The target is a probable Brix domain-containing ribosomal biogenesis protein from Thermoprotei.

Target sequence: MVKKKIIVTTSHRPSPRTRTFVKELSSVLPFSVKINRGKKTLTDLLIDALTINANRLIVVHERKGNPSALKVYVVEGKKLKEYVTFNLAGVALWRELTNVSKVYNPESIAVEFHEEELAVLVEKITFSFNAKILYDENLKREFDVIVSLKPRNKTVLLLFINPSINKIVGPILKIKEVKGNNI

Starting binder sequence: SLNVMKNIPDLIKEAKSGLSPESKKQLRLVKAIYRLAKKSNDPEHQKFSKKSKKMLIKLYKALGEEFDE

Modelled complex:
């Protein structure tokens, strides 16, 4: 199967914090390309996706200068189709965390699935990141990045982990809602 | 620990005496993983889903219940 790319970009006029978040997010997603939004329309972004052979477009929206949603589009044929929106209560940037590590040009990513109640979220994350489902914990270390989901009160924390050393390698997303579902 | 290809055979063995609440929870998780893999267009997920389906059919037969895919 040909490896499809993921475009990661922002809404127009992003804050410095949102720009940093996009940089950190793109660093942990295999085959992702960070694109500066500038004046580009969704049609312009579709053209970019077709040009680089991307099958996903992730647009990071912000509110009051903070990342507040990931809107995911599927590139299907020559069209963008809205797939899912992850509404965020907030993020923790990798640069703000302690006891972390960095991953370089990851080529594989899998999503842990430990809570049956999170099935819809796991499905949406897996599809959005072109990820594998981790169905055998003994295979965890064969992936460059593991997505870990941790329920916390009314949110779910999404972590990017280097499974070899069990350290966070990207930003933390505090997911409060998946479009049509509350977490 | 999660290892679907090992977990389902173990559940089949337990089925003759009835599944514990913990095993029922594990079965729900394993079914959810099967359903996600079945929906995937990834060849490895498709292969995994076909193998797990065969074992889930055996498990539900041992439980005397209909498999609700």
């Amino acid at each position: 199967m040909v490896k499809k790319k993921i475009i990661v970009t922002t809404s127009h006029r992003p804050s410095p914090r949102t720009r940093t978040f996009v940089k950190e997010l793109s660093s942990v997603l295999p085959f992702s390309v960070k694109i500066n939004r500038g004046k580009k329309t969704l049609t312009d972004l579709l053209i970019d996706a077709l040009t680089i052979n991307a099958n996903r477009l992730i647009v990071v929206h912000e509110r009051k200068g903070n990342p507040s949603a990931l809107k995911v589009y599927v590139v299907e044929g020559k069209k963008l189709k809205e797939y899912v929106t992850f509404n965020l209560a907030g993020v923790a940037l990798w640069r703000e965390l302690t006891n972390v590590s960095k991953v370089y040009n990851p080529e594989s990513i899998a999503v842990e699935f430990h809570e049956e109640e999170l099935a819809v979220l796991v499905e949406k994350i897996t599809f959005s990141f072109n990820a594998k489902i981790l169905y055998d914990e003994n295979l965890k270390r064969e992936f460059d990045v593991i997505v870990s989901l941790k329920p916390r009160n009314k949110t779910v924390l999404l972590l990017f982990i280097n499974p070899s050393i069990n350290k966070i390698v990207g930003p933390i997303l505090k997911i409060k809602e998946v479009k049509g579902n509350n977490i | 620990s999660l290892n679907v290809m090992k977990n389902i055979p173990d559940l089949i063995k337990e089925a003759k005496s009835g599944l514990s609440p913990e095993s029922k929870k594990q079965l729900r998780l394993v079914k959810a993983i099967y359903r996600l893999a079945k929906k995937s267009n990834d060849p490895e997920h498709q292969k995994f889903s076909k193998k797990s389906k065969k074992m889930l059919i055996k498990l539900y037969k041992a439980l005397g219940e209909e498999f609700d895919e």

Every structure and binding outcome described here comes from computational prediction rather than measurement.

The first step mutates the binder's asparagine 7 to alanine, serine 17 to glycine and histidine 45 to asparagine. Predicted binding is much weaker than for the parent, the best design so far, which stays in place. In helix 3, His45 rests against the target's Lys132 and Ile133 and hydrogen-bonds to the Ile133 backbone, whereas Asn45 bonds to target Tyr135 instead. Positions 7 and 17 make no lasting contact, but glycine could destabilize helix 1, so the cause is uncertain.

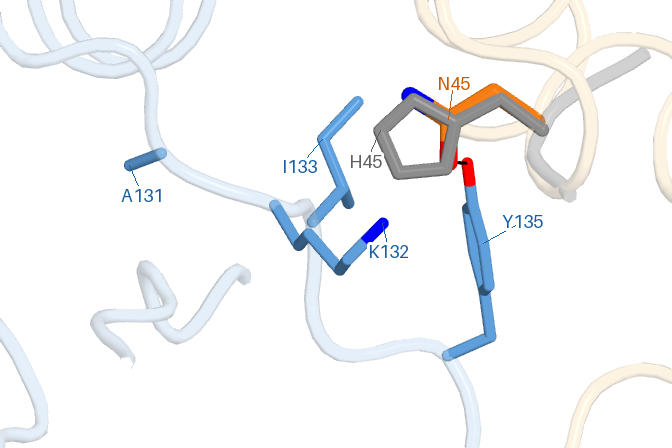
Histidine 45 (old side chain, gray) to asparagine (new, orange), with target Lys132, Ile133 and Tyr135 in blue. In every panel, a dashed line is a polar contact in that particular model; some don't hold up in repeat predictions, and the text doesn't count them.

Step 2 changes leucines 2 and 36 to methionine, and is predicted to impair binding severely. In the binder's N-terminal loop, Met2 keeps the backbone hydrogen bond to target Glu137 but lets go of Tyr135, as does binder Val4's packing. In helix 2, Leu36 lies against the target's Phe113, Val122, Glu123 and Ile133, and Met36 misses Ile133. Branched leucine may fill these sites better than flexible methionine.

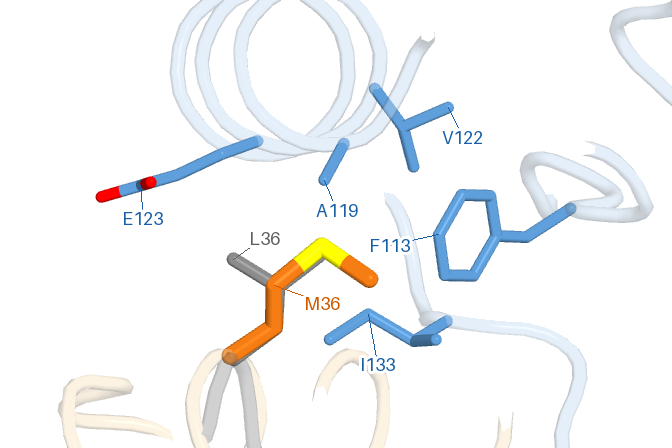
Leucine 36 to methionine, near target Phe113, Val122, Glu123 and Ile133.

Next come leucine 2 to asparagine, leucine 36 to phenylalanine and glutamate 44 to tyrosine. The predicted effect is negative. Asn2 trades target Tyr135 for His114, while Phe36 reaches Thr126 but leaves Phe113 and Val122. Tyr44 gives up a salt bridge with target Lys132 to lie against Lys132, Tyr135 and Phe143 and bond to the Ile133 backbone. These new contacts apparently fail to repay the losses.

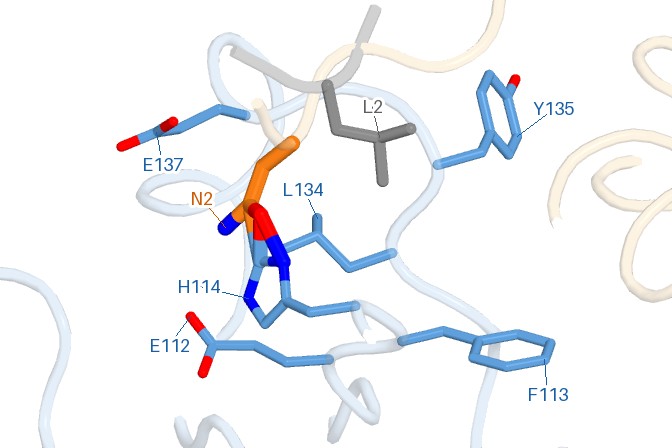
Leucine 2 to asparagine, near target His114, Tyr135 and Glu137.

Mutating proline 9 to glutamate and histidine 45 to aspartate in step 4 is predicted to be harmless, though no gain, so the parent stays. Position 9 is away from the interface. Asp45 switches from the target's Lys132 and Ile133 to a hydrogen bond with Tyr135, much as Asn45 did. The contacts do not explain the different outcomes, but losing histidine's backbone bond is evidently not always costly.

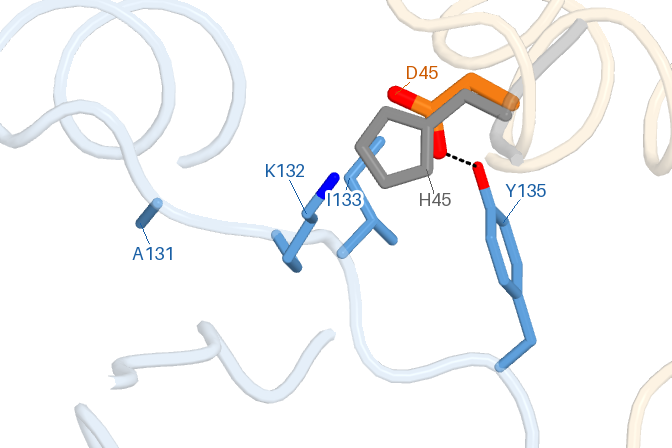
Histidine 45 to aspartate, near target Lys132, Ile133 and Tyr135.

Step 5 combines leucine 2 to arginine, leucine 29 to phenylalanine and lysine 39 to tyrosine. The variant is far inferior by the score, and its placement on the target is unreliable. In the parent's helix 2, Leu29 touches target Phe113 and His114, and Lys39 forms a salt bridge with Glu123. Tyrosine cannot supply that charge, though any of the mutations could be responsible.

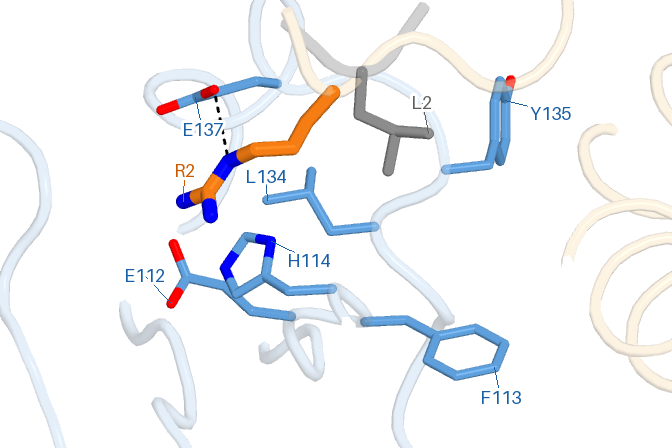
Leucine 2 to arginine, near target Tyr135 and Glu137.

With leucine 36 to tyrosine and histidine 45 to serine, predicted binding is weaker. Tyr36 retains the target's Glu123 and Ile133 but loses Phe113 and Val122, and Ser45 turns to Tyr135. The binder shifts, and its Leu2 releases target Tyr135 and Glu137. As with phenylalanine, a ring at position 36 may be too bulky to settle beside Val122.

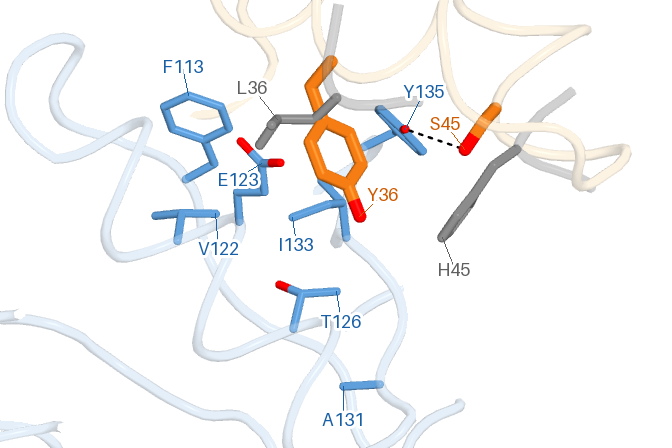
Leucine 36 to tyrosine and histidine 45 to serine, near target Val122, Glu123, Ile133 and Tyr135.

Step 7 pairs leucine 36 to methionine with aspartate 42 to glutamate, and is predicted to be harmful. Met36 again misses target Ile133. In the loop after helix 2, the longer Glu42 preserves the salt bridge to target Lys132 but no longer nestles against it. Both mutations conserve the chemistry, so the loss probably reflects shape.

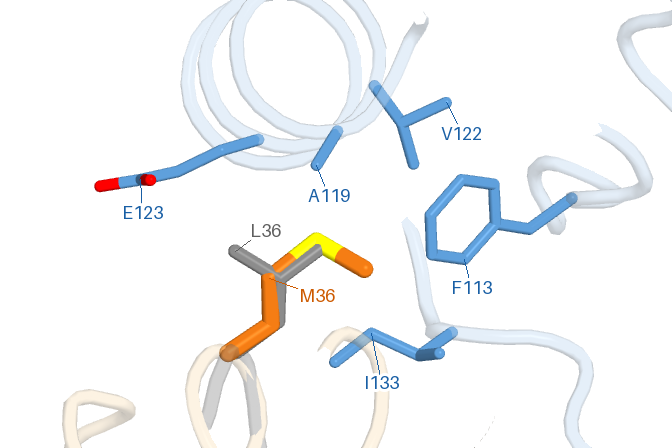
Leucine 36 to methionine, beside target Phe113, Val122 and Ile133.

Asparagine 3 to leucine and isoleucine 33 to lysine follow, with a strongly negative predicted effect. Leu3 loses asparagine's contact with target Asp136, and the backbone bonds from binder Leu2 and Val4 to target Glu137 and Tyr135 disappear. Lys33, in helix 2, still touches target Phe113 and adds Tyr135, but puts a charge among aromatic rings. Either that charge or the loosened N-terminus could be costly.

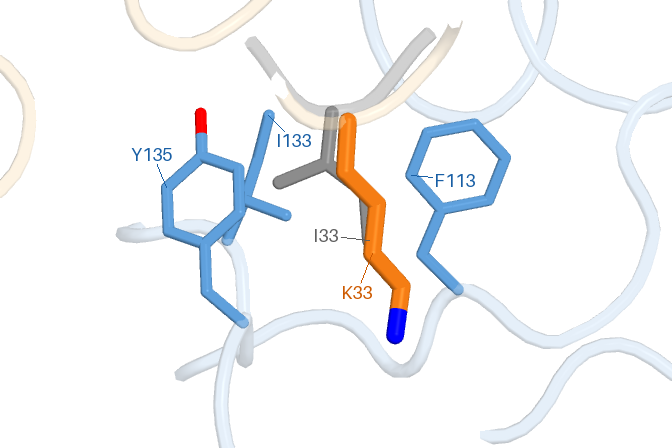
Isoleucine 33 to lysine, near target Phe113, Ile133 and Tyr135.

Step 9 mutates leucine 36 to tyrosine and phenylalanine 48 to leucine. Predicted binding is much weaker, and no dependable arrangement of the complex emerges. The parent's Phe48, in helix 3, leans on target Tyr135. Removing that ring may compound a poor fit at position 36.

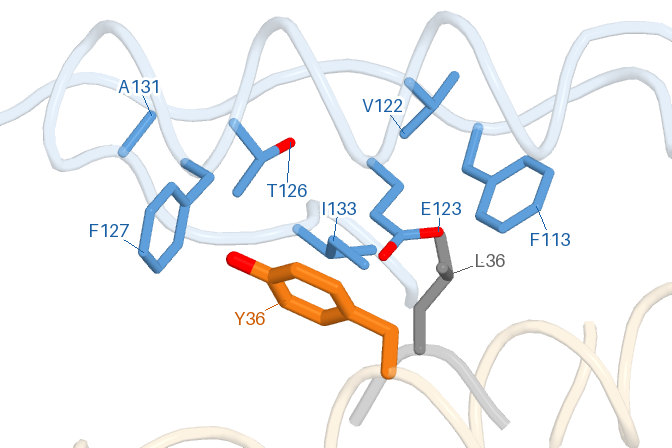
Leucine 36 to tyrosine, near target Phe113, Val122, Glu123 and Ile133.

Step 10 changes leucine 36 to isoleucine and serine 40 to aspartate. This is predicted to improve binding, and the variant becomes the parent. Ile36 keeps all of leucine's target partners: Phe113, Val122, Glu123 and Ile133. In the loop, Asp40 meets target Phe127, where serine had no stable contact. The binder's Ile33 also gains target Ile133, and its Pro43 gains Met1. The interface seems to widen without losing its center, though neither mutation can be credited alone.

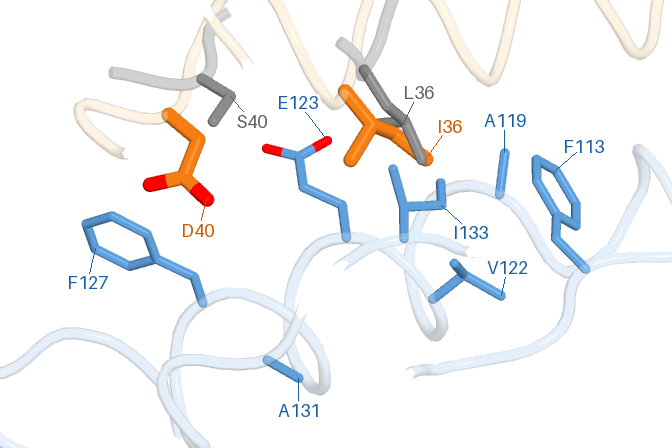
Leucine 36 to isoleucine and serine 40 to aspartate, near target Phe113, Val122, Phe127 and Ile133.

On this parent, leucine 2 to asparagine and proline 43 to serine are predicted to be very harmful. Asn2 stays bonded to the backbone of target Glu137, but both it and binder Val4 stop packing against Tyr135. Ser43, at the start of helix 3, loses target Met1, and binder Ile36 slips off Val122. A polar residue at position 2 probably covers the Tyr135 ring poorly.

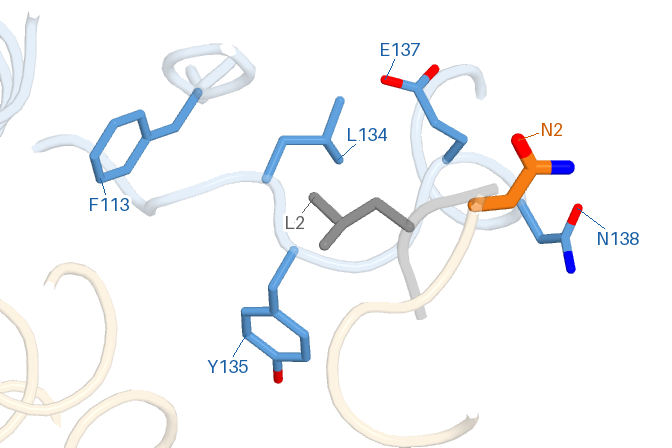
Leucine 2 to asparagine, beside target Tyr135 and Glu137.

Step 12 introduces serine 1 to glutamate, alanine 32 to phenylalanine and isoleucine 36 to proline. Predicted binding is far weaker, with no trustworthy pose. Proline likely disrupts helix 2 where it meets target Val122 and Ile133. Phenylalanine may also crowd target Phe113, which the small Ala32 touched, and Glu1 may repel target Glu137, which serine only grazed.

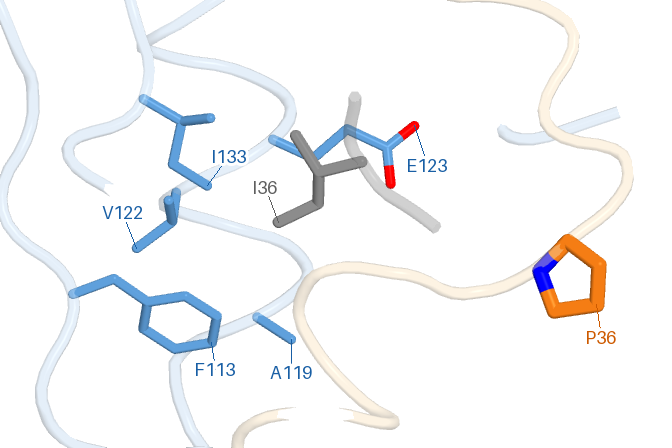
Isoleucine 36 to proline, overlaid on the parent's pose near target Phe113, Val122 and Ile133.

Lysine 39 to glutamine, proline 43 to methionine and phenylalanine 48 to leucine together give a design far inferior by the score. Its position on the target is too uncertain to read contacts from. Glutamine cannot form lysine's salt bridge with target Glu123, and the parent's contacts with target Met1 and Tyr135 are put at risk too.

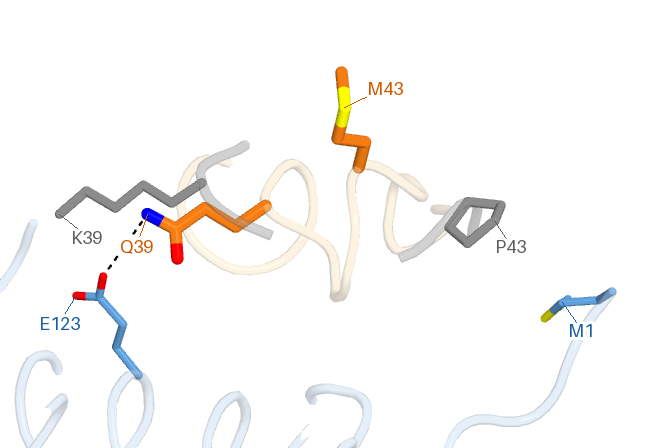
Lysine 39 to glutamine and proline 43 to methionine, with target Glu123 and Met1.

In step 14, serine 1 to tyrosine, aspartate 40 to glutamate and histidine 45 to aspartate are predicted to impair binding greatly. The model again cannot place the binder with confidence. Asp45 was tolerated earlier, so suspicion falls on the bulky Tyr1, on the longer Glu40 beside target Phe127, or on the combination.

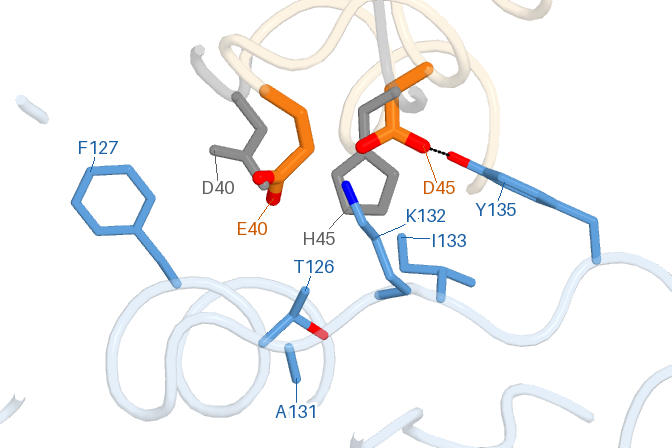
Histidine 45 to aspartate and aspartate 40 to glutamate, near target Phe127, Lys132 and Ile133.

Step 15 mutates lysine 39 to isoleucine and aspartate 42 to threonine, and the predicted effect is strongly negative. Ile39 still touches target Glu123 and Thr42 just brushes Lys132, but both salt bridges are gone. Binder Asp40 also leaves target Phe127, and Pro43 leaves Met1. Charge pairing may help hold this end of helix 2 and its loop in place.

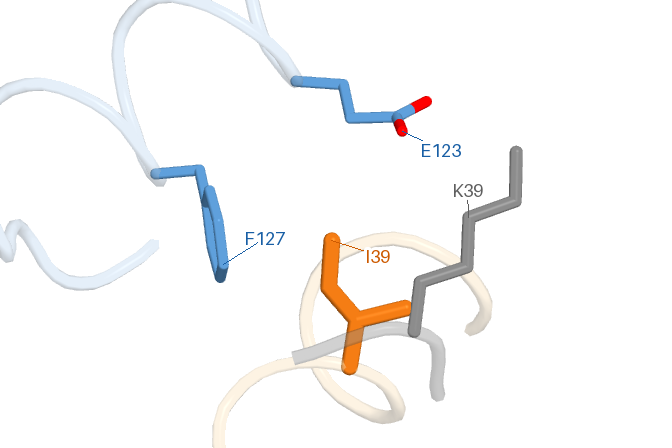
Lysine 39 to isoleucine, near target Glu123 and Phe127.

After leucine 29 to valine and proline 43 to isoleucine, predicted binding is weaker. Ile43 maintains the contact with target Met1, but the shorter Val29 holds only Phe113 and falls short of His114. Binder Ile36 also loses target Phe113, and Glu44 its salt bridge with Lys132. Position 29 may need leucine's reach.

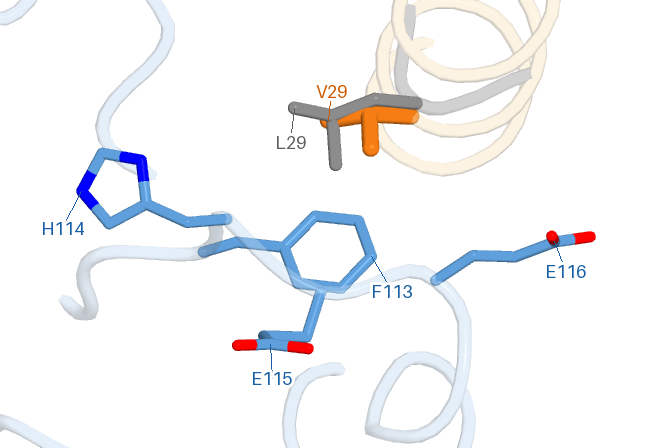
Leucine 29 to valine, near target Phe113 and His114.

Step 17 brings asparagine 41 to aspartate, proline 43 to glutamate and histidine 45 to glutamine. Predicted binding is stronger, and all three are carried forward. Gln45 keeps histidine's contact with target Lys132 and its bond to the Ile133 backbone, a reach that the shorter replacements lacked. Neither Asp41 nor Glu43 makes a lasting contact, so touching target Met1 appears dispensable. The binder's Leu29 gains target Glu116, Ile33 gains Tyr135 and Ile36 gains Phe127, while Ala32 and Ile36 leave Phe113. Binder Asp42 loses its salt bridge to target Lys132, which now pairs with Asp40. Which mutation drives the gain is unresolved.

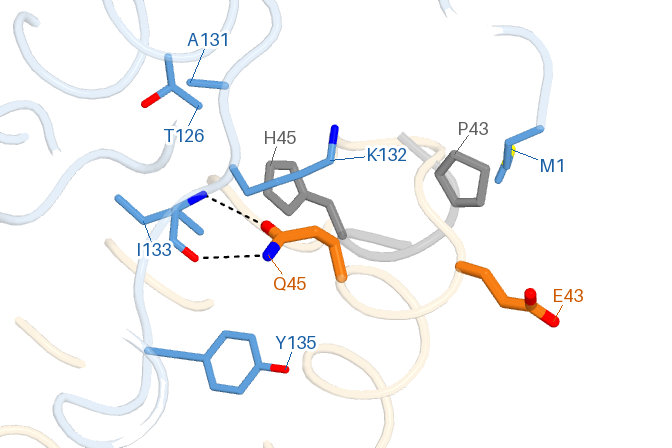
Histidine 45 to glutamine and proline 43 to glutamate, near target Lys132, Ile133 and Met1.

The best design carries Ile36, Asp40, Asp41, Glu43 and Gln45. It is far superior to the starting binder by the score, and its interface is predicted with confidence.

Final sequence: SLNVMKNIPDLIKEAKSGLSPESKKQLRLVKAIYRIAKKDDDEEQQKFSKKSKKMLIKLYKALGEEFDE

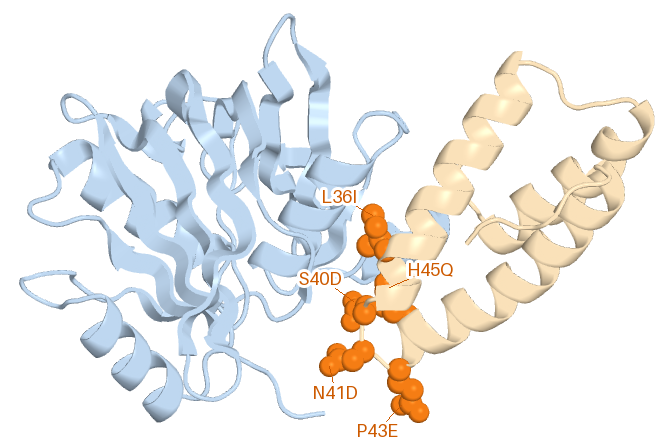
The whole final complex, with the target pale blue, the binder pale orange and the mutated side chains as orange spheres.

Although mutations were never tested singly, the predictions favor a binder that covers this target's hydrophobic patch with branched aliphatic side chains. Binder Leu29 and Ile33 cover target Phe113, and Ile36 sits among Val122, Glu123, Thr126, Phe127 and Ile133. Around target Tyr135, they favor nonpolar residues at binder positions 2, 4 and 48, with the backbone of Leu2 and Val4 bonded to target Glu137 and Tyr135.

At the edges, the predictions favor complementary charge: binder Arg28 opposite target Glu116, Lys39 opposite Glu123, and an acidic loop with Asp40 and Asp42 beside Lys132. At binder position 45, they favor a polar side chain long enough to reach the target's Ile133 backbone, although aspartate was once tolerated.

The changes to avoid are those found only in designs with weaker predicted binding: methionine, aromatic rings or proline at position 36, lysine at 33, an uncharged residue at 39, and the replacements tried for Leu2, Leu29, Asp42 and Phe48.